The binder covered a patch of a Pseudomonas antitermination protein made largely of two loops and the helix ends beside them. One loop was rich in asparagine and offered hydrogen bonds, while the other presented a more hydrophobic face of proline, methionine, leucine and tyrosine.

Target sequence: MYTQHNSFKNDFNFNFTTESFKFDSAECKALIADAIKIYDNPMLNYKKVFVSAPSLSMFATAAVELAKAGYSILESERAHAASLGNFAIRFVKPHSMQAEERKWIEESVQEQYVTKTEANAVAYKAKLKADLLAEEKAREAAKQAKAAADKDAKMQAEADKKFQALLEQEGIE

Starting minibinder, 71 residues: SRAERRRERRQLPYFPEMIEHITRYVRNEIENSETRDFSEANIERRVRRELLNFAGEVVDDDVDEIVERLL

Computed backbone of the complex, before any changes:
Amino acid sequence: MYTQHNSFKNDFNFNFTTESFKFDSAECKALIADAIKIYDNPMLNYKKVFVSAPSLSMFATAAVELAKAGYSILESERAHAASLGNFAIRFVKPHSMQAEERKWIEESVQEQYVTKTEANAVAYKAKLKADLLAEEKAREAAKQAKAAADKDAKMQAEADKKFQALLEQEGIE
Amino acid sequence: SRAERRRERRQLPYFPEMIEHITRYVRNEIENSETRDFSEANIERRVRRELLNFAGEVVDDDVDEIVERLL
């Protein structure tokens, strides 16, 4: 016996990306609308259950029980269900069940959107912090390079001075 | 012909969204797997499984369409 409610939450997966690092209501609503379009896609079975039975009486019994629970027969695909020796058709889930699943989708997409925008914000702050640190390190390196160049120039000037003094002392021109 | 059937199927309402959804689903499965195996054999196996799971049938032209997008 297939339990649709538990399977749906495990099976429905709407993947998206966002560059936003702040919650944007319009973007969130558009993503929810896209997810609902997938749920509503008639070529997909999120709103449907596949029912099969090996005999007509068993199939009729299952159909009656599903109808009592609010399911309806998917009339547009009946041709695929009429195989000899095995009775099968897809049913559409009750409207109340679909409403619960749509609500779950909306909450799930919104939760994912919040999580992704928060992760983007963390990554943005980390990158900004790294860039500022790299700038400071470059500034310090330039300062030390200048100090080293100044020290070398001073040492060279001092050596030149001593060299000239020795040349004068020796009477060399 | 097979090419003619694919052209006709591509014009069905909701077909592009269904194909894109399964493509994205399978890509995400492979990318989140440890091996990240994008070999044609693994792609086809997963595509057939997910078409059966979520579309209720495995149409060879749909498999080809999705596999081509993932290769």
């Amino acid at each position: 016996m297939y339990t649709q409610h538990n399977s749906f939450k495990n099976d429905f997966n709407f993947n998206f990306t966002t560059e936003s690092f702040k919650f944007d209501s319009a973007e969130c609503k558009a993503l929810i609308a896209d997810a609902i379009k997938i749920y509503d896609n008639p070529m997909l079975n999120y709103k449907k259950v596949f029912v099969s039975a090996p005999s007509l009486s068993m199939f009729a019994t299952a159909a009656v029980e599903l109808a009592k629970a609010g399911y309806s027969i998917l009339e547009s695909e009946r041709a695929h269900a009429a195989s000899l020796g095995n009775f099968a058709i897809r049913f559409v889930k009750p409207h109340s069940m679909q409403a619960e699943e749509r609500k779950w989708i909306e909450e799930s997409v919104q939760e994912q959107y919040v999580t992704k925008t928060e992760a983007n914000a963390v990554a943005y702050k980390a990158k900004l912090k790294a860039d500022l640190l790299a700038e400071e390190k470059a500034r310090e390196a330039a300062k030390q390079a200048k100090a080293a160049a100044d020290k070398d120039a001073k040492m060279q000037a001092e050596a030149d001075k001593k060299f000239q003094a020795l040349l004068e002392q020796e009477g060399i021109e | 012909s097979r090419a003619e059937r694919r052209r006709e199927r591509r014009q069905l309402p909701y077909f592009p969204e269904m194909i894109e959804h399964i493509t994205r689903y399978v890509r995400n499965e492979i990318e989140n797997s440890e091996t990240r195996d994008f070999s044609e054999a693994n792609i086809e196996r997963r595509v057939r499984r997910e078409l059966l799971n979520f579309a209720g049938e495995v149409v060879d032209d749909d498999v080809d369409e999705i596999v081509e997008r993932l290769l």

All structures and binding effects described here were computed, and none was measured.

In the starting model, binder residues Tyr14, Phe15 and Met18 gathered around the target's Met43, and the binder's His21 reached Ile38, Leu44 and Tyr46. Farther along the binder's second helix, Arg24, Tyr25 and Asn28 faced the target's Asn13 and Asn15. From its third helix, Phe54 and Ala55 made backbone hydrogen bonds to the target's Asn45. Each round applied one or more replacements to the parent sequence, meaning the best design up to that point.

## Round 1: F54V

The binder's Phe54 lay against the target's Asp11 and Tyr46 and shared a backbone hydrogen bond with Asn45. With valine there, the design was predicted to bind far better, and it became the parent sequence.

Val54 kept the backbone bond and the contact with Tyr46 but no longer leaned on Asp11, which gained a hydrogen bond from the binder's Asn53. The binder's His21 lost its contact with Leu44. Removing a bulky ring from beside a carboxylate probably left that charge freer to find polar partners.

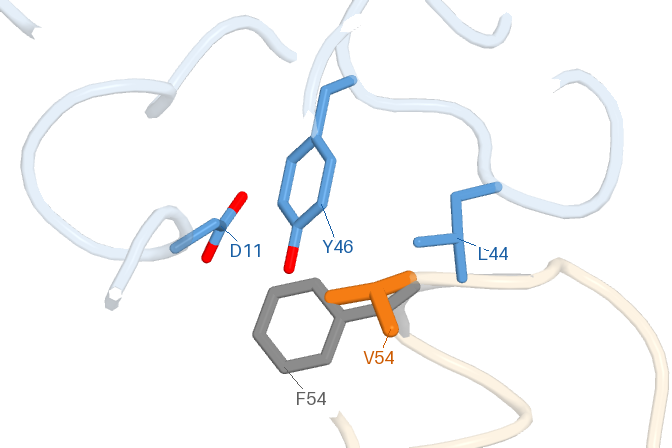
F54V near target residues Asp11, Leu44 and Tyr46, with the old side chain in gray, the new one in orange and the target's residues in blue. These views use one predicted model apiece and draw its polar contacts as dashes; the text goes by what most predictions agree on, which may be fewer bonds.

## Round 2: A55Q

Glutamine replaced the binder's Ala55, whose backbone bonded to the target's Asn45. The modelled interface deteriorated sharply, and alanine stayed.

Gln55 kept that bond, made another through its backbone to the target's Arg90, and reached the backbone of Met43 with its side chain. Elsewhere, the binder's Glu17 formed a salt bridge with Lys37, and Val54 met Leu44. These gains did not explain the result, a reminder that added contacts need not make a better design.

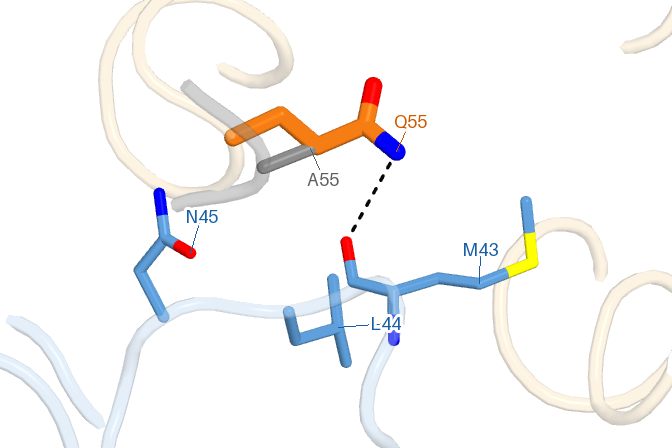
A55Q beside target residues Met43, Leu44 and Asn45.

## Round 3: E17T

Glu17, in the binder's second helix, only grazed the target's Lys37, Ile38 and Asn41. The threonine variant was a far poorer predicted binder and was set aside.

No reliable placement on the target emerged. Glutamate may have offered a longer-range attraction to Lys37, and threonine, which branches close to the backbone, also tends to suit helices poorly.

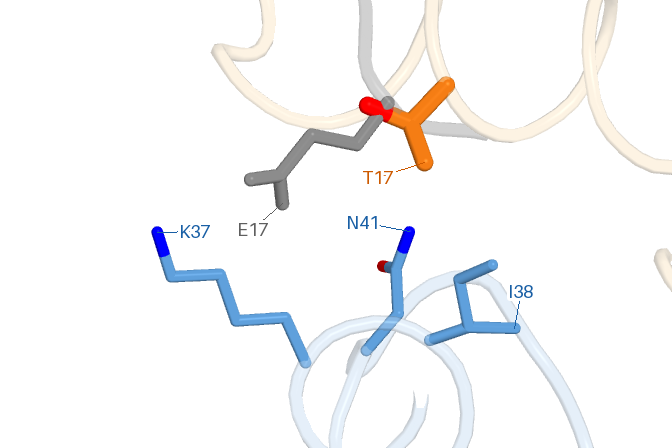
E17T with target residues Lys37, Ile38 and Asn41.

## Round 4: E17N and N28D

Two binder residues changed together: Glu17, at the fringe near the target's Lys37, and Asn28, which rested on the target's Asn15. The pair was far inferior by the score, so neither replacement was kept.

The model of the complex was too uncertain to show new contacts. One replacement removed a negative charge and the other introduced one, and their effects could not be separated.

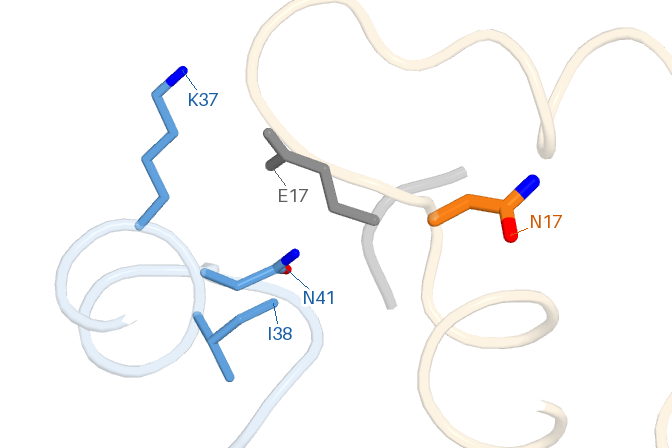
E17N, with the variant overlaid on the earlier design's pose, near target residues Lys37, Ile38 and Asn41.

## Round 5: H21Y

The binder's His21 touched the target's Ile38 and hydrogen-bonded to Tyr46. Tyrosine in its place gave a design predicted to bind much worse, and the parent sequence stood.

The variant had no dependable bound position. Tyrosine can also form hydrogen bonds, but its longer reach may have been harder to accommodate between the two target loops.

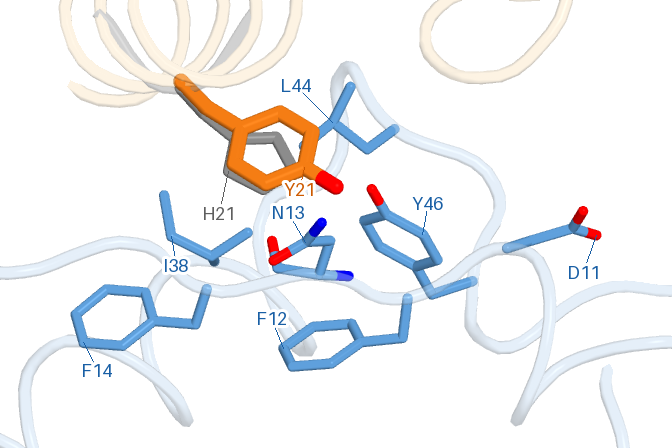
H21Y, superimposed on the earlier pose, among target residues Asp11, Phe12, Asn13, Phe14, Ile38, Leu44 and Tyr46.

## Round 6: M18R

Arginine took the place of the binder's Met18, which nestled against the target's Met43 and Leu44. The result was a much poorer predicted binder, and methionine was retained.

The complex could not be modelled with confidence. A likely reason was the cost of stripping water from a charged group to press it against two hydrophobic side chains.

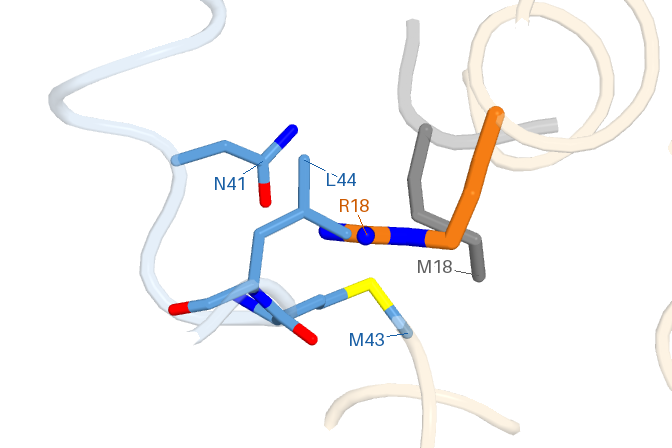
M18R, laid over the earlier pose, with target residues Asn41, Met43 and Leu44.

## Round 7: V54I

The binder's Val54, which contacted the target's Tyr46 and bonded to the backbone of Asn45, was lengthened by one carbon to isoleucine. This was expected to reduce affinity greatly, so valine remained.

No trustworthy arrangement was found. Since valine outranked both isoleucine and phenylalanine, the site appeared to favor a compact side chain, although no contacts were available to explain so large an effect.

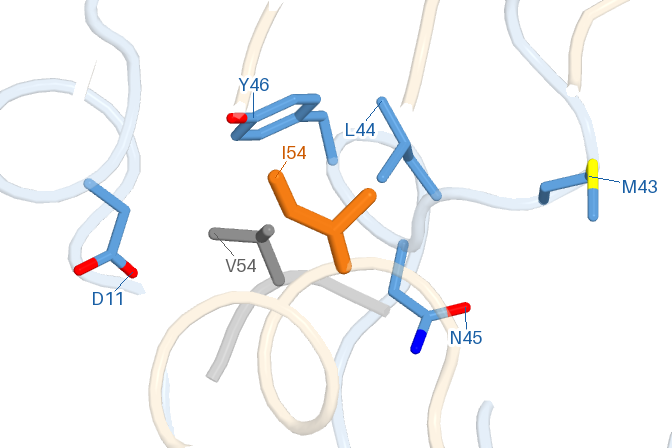
V54I, overlaid on the earlier pose, near target residues Asp11, Met43, Leu44, Asn45 and Tyr46.

## Round 8: E17L

Leucine replaced the binder's Glu17, which lay just within reach of the target's Lys37, Ile38 and Asn41. By the score the variant was far inferior, and it was dropped.

Its position on the target was unresolved. Leucine is comfortable in helices, so helix preference alone could not account for the results here. Threonine, asparagine and leucine all removed the negative charge, which made that loss the more plausible common cause.

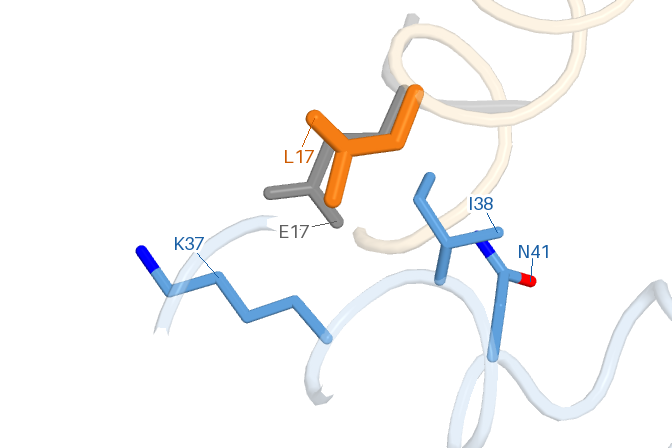
E17L, superimposed on the earlier pose, beside target residues Lys37, Ile38 and Asn41.

## Round 9: R9F

Arg9, in the binder's first helix, made only glancing contact with the target's Met43. With phenylalanine there, the design was predicted to bind far worse, and arginine was kept.

No convincing complex emerged, and the slight original contact did not explain why. Arginine may have mattered to the binder's own helix or charge balance.

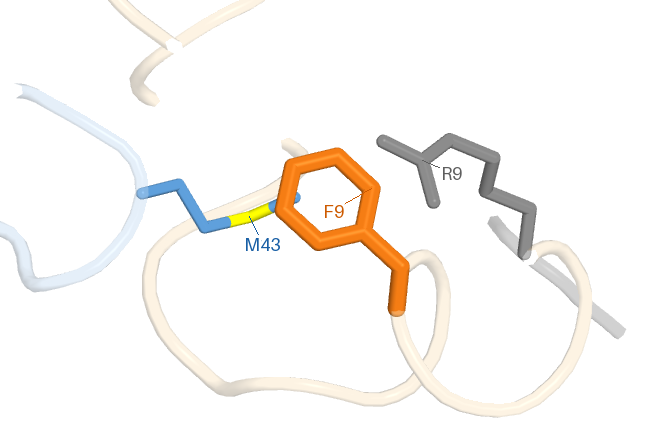
R9F, laid over the earlier pose, with target residue Met43.

## Round 10: F15Y

The binder's Phe15 sat against the target's Met43, and this replacement added a hydroxyl to its ring. The modelled interface improved, and Tyr15 joined Val54 in the parent sequence.

Tyr15 lay against Met43 as before, so the contacts gave no clear reason. The hydroxyl may have suited a partly exposed edge while the ring preserved the packing.

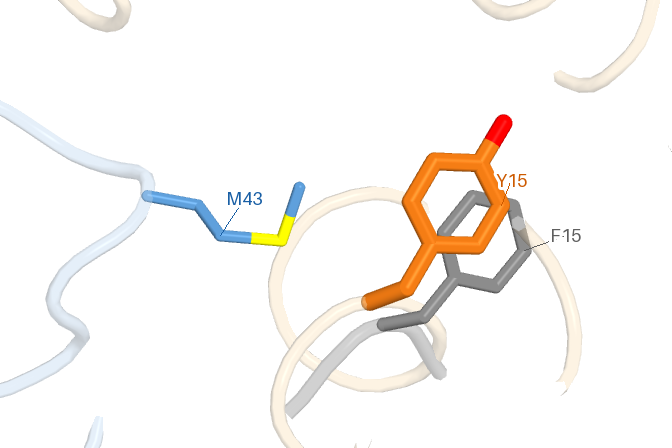
F15Y next to target residue Met43.

## Round 11: Y25N and N53K

The binder's Tyr25 rested on the target's Asn13, while the binder's Asn53 hydrogen-bonded to Asp11. Replacing both produced a better predicted binder, and both replacements were carried forward.

Asn25 stayed against Asn13 and added hydrogen bonds to its backbone and to the target's Asn15. Lys53 merely brushed the target's Asn10 and Asp11. A short amide that both donates and accepts hydrogen bonds plausibly suited this polar loop, but this round alone could not assign credit.

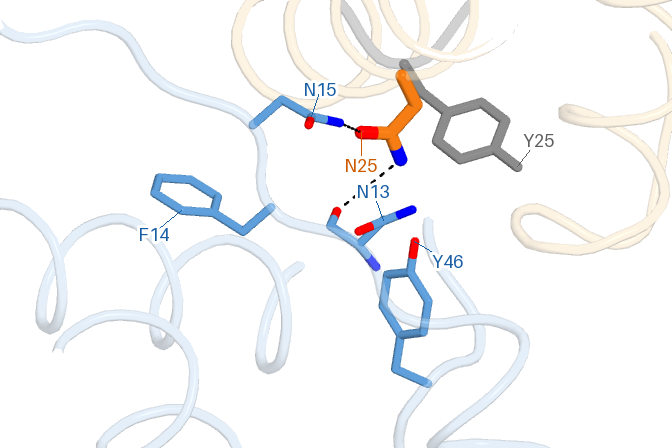
Y25N with target residues Asn13, Phe14, Asn15 and Tyr46.

## Round 12: H21Y and N25Y

Tyrosine replaced both the binder's His21, which contacted the target's Ile38 and Tyr46, and its Asn25, which bonded to Asn13 and Asn15. The combination was expected to reduce affinity and was not adopted.

Tyr21 touched Asn13, Ile38, Leu44 and Tyr46, bonding to Tyr46 and the Asn13 backbone. Tyr25 lay against Asp11 and Asn13 and bonded to the Asp11 backbone. The binder's Lys53 gained a salt bridge with Asp11, while its Tyr14 lost contact with Met43. The two large rings may have shifted the binder, and the new contacts apparently did not repay those lost.

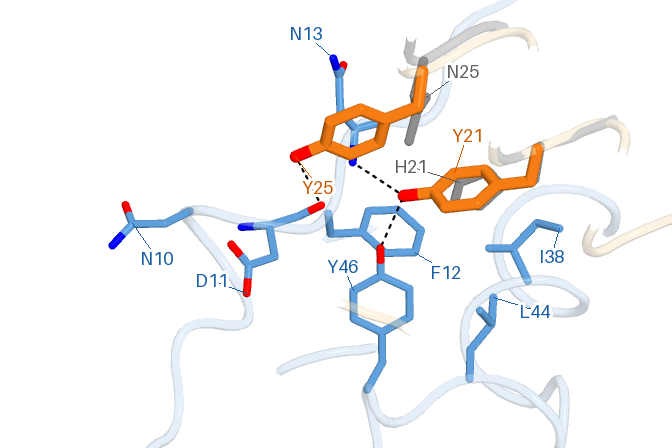
H21Y and N25Y among target residues Asn10, Asp11, Phe12, Asn13, Ile38, Leu44 and Tyr46.

## Round 13: R24N

The binder's Arg24, which leaned on the target's Asn15, became asparagine. Predicted binding was about the same, and the parent sequence was retained.

Asn24 scarcely reached Asn15, and the binder's Tyr14 lost its contact with Met43. Neither change seemed to carry much weight here.

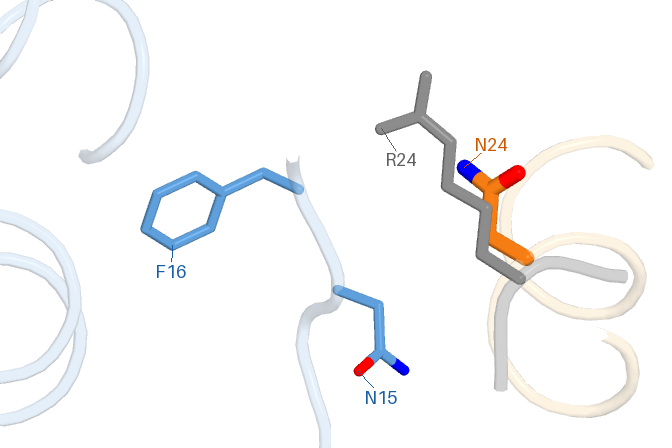
R24N near target residues Asn15 and Phe16.

## Round 14: R24A

Alanine removed most of the binder's Arg24 side chain from beside the target's Asn15. The variant was roughly equal by the score, so arginine stayed.

Ala24 made only faint contact with Asn15. Together with the asparagine variant, this suggested that neither length nor positive charge was needed at this position.

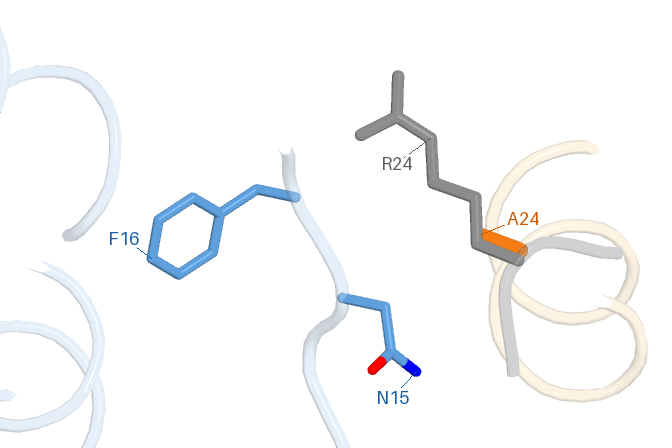
R24A beside target residues Asn15 and Phe16.

## Round 15: K53N

The binder's Lys53, in light contact with the target's Asn10 and Asp11, was returned to asparagine. Expected affinity was essentially unchanged, and lysine remained.

Asn53 only skimmed Asp11, while the binder's Glu17 came to rest against Lys37. Because undoing N53K made little difference, the gain in round 11 most likely came from Y25N.

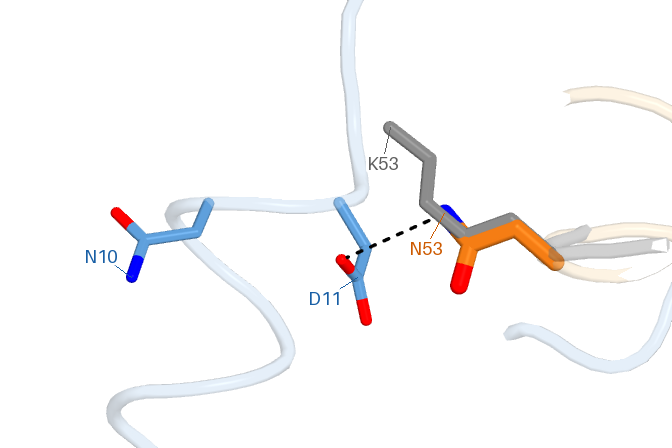
K53N with target residues Asn10 and Asp11.

## What the predictions favored

The best design was the parent sequence from round 11, carrying F15Y, Y25N, N53K and F54V. It was a far better predicted binder than the starting design, and its interface was modelled with confidence.

Final sequence: SRAERRRERRQLPYYPEMIEHITRNVRNEIENSETRDFSEANIERRVRRELLKVAGEVVDDDVDEIVERLL

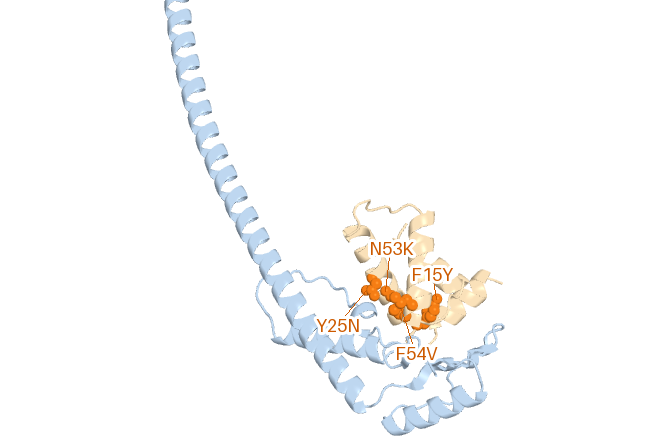
The whole final complex, with the target in pale blue, the binder in pale orange and the side chains that differ from the start as orange spheres.

Around the target's Met43 and Leu44, the predictions favored aromatic and hydrophobic cover from the binder's Tyr14, Tyr15 and Met18, although Tyr14 was never varied. At the target's Asn45 and Tyr46, they favored small binder residues, Val54 and Ala55, whose backbones supplied the hydrogen bonds. Histidine was preferred at binder position 21, spanning Ile38 and Tyr46. The polar loop at Asn13 and Asn15 was matched by the short amides of the binder's Asn25 and Asn28.

Binder positions 24 and 53 tolerated the replacements tried, whereas the charged Glu17 and Arg9 were worth keeping despite their sparse contacts. The predictions disfavored extra bulk at positions 21, 25, 54 and 55, a charge at position 18, an aromatic ring at position 9, and loss of the acidic side chain near the target's Lys37.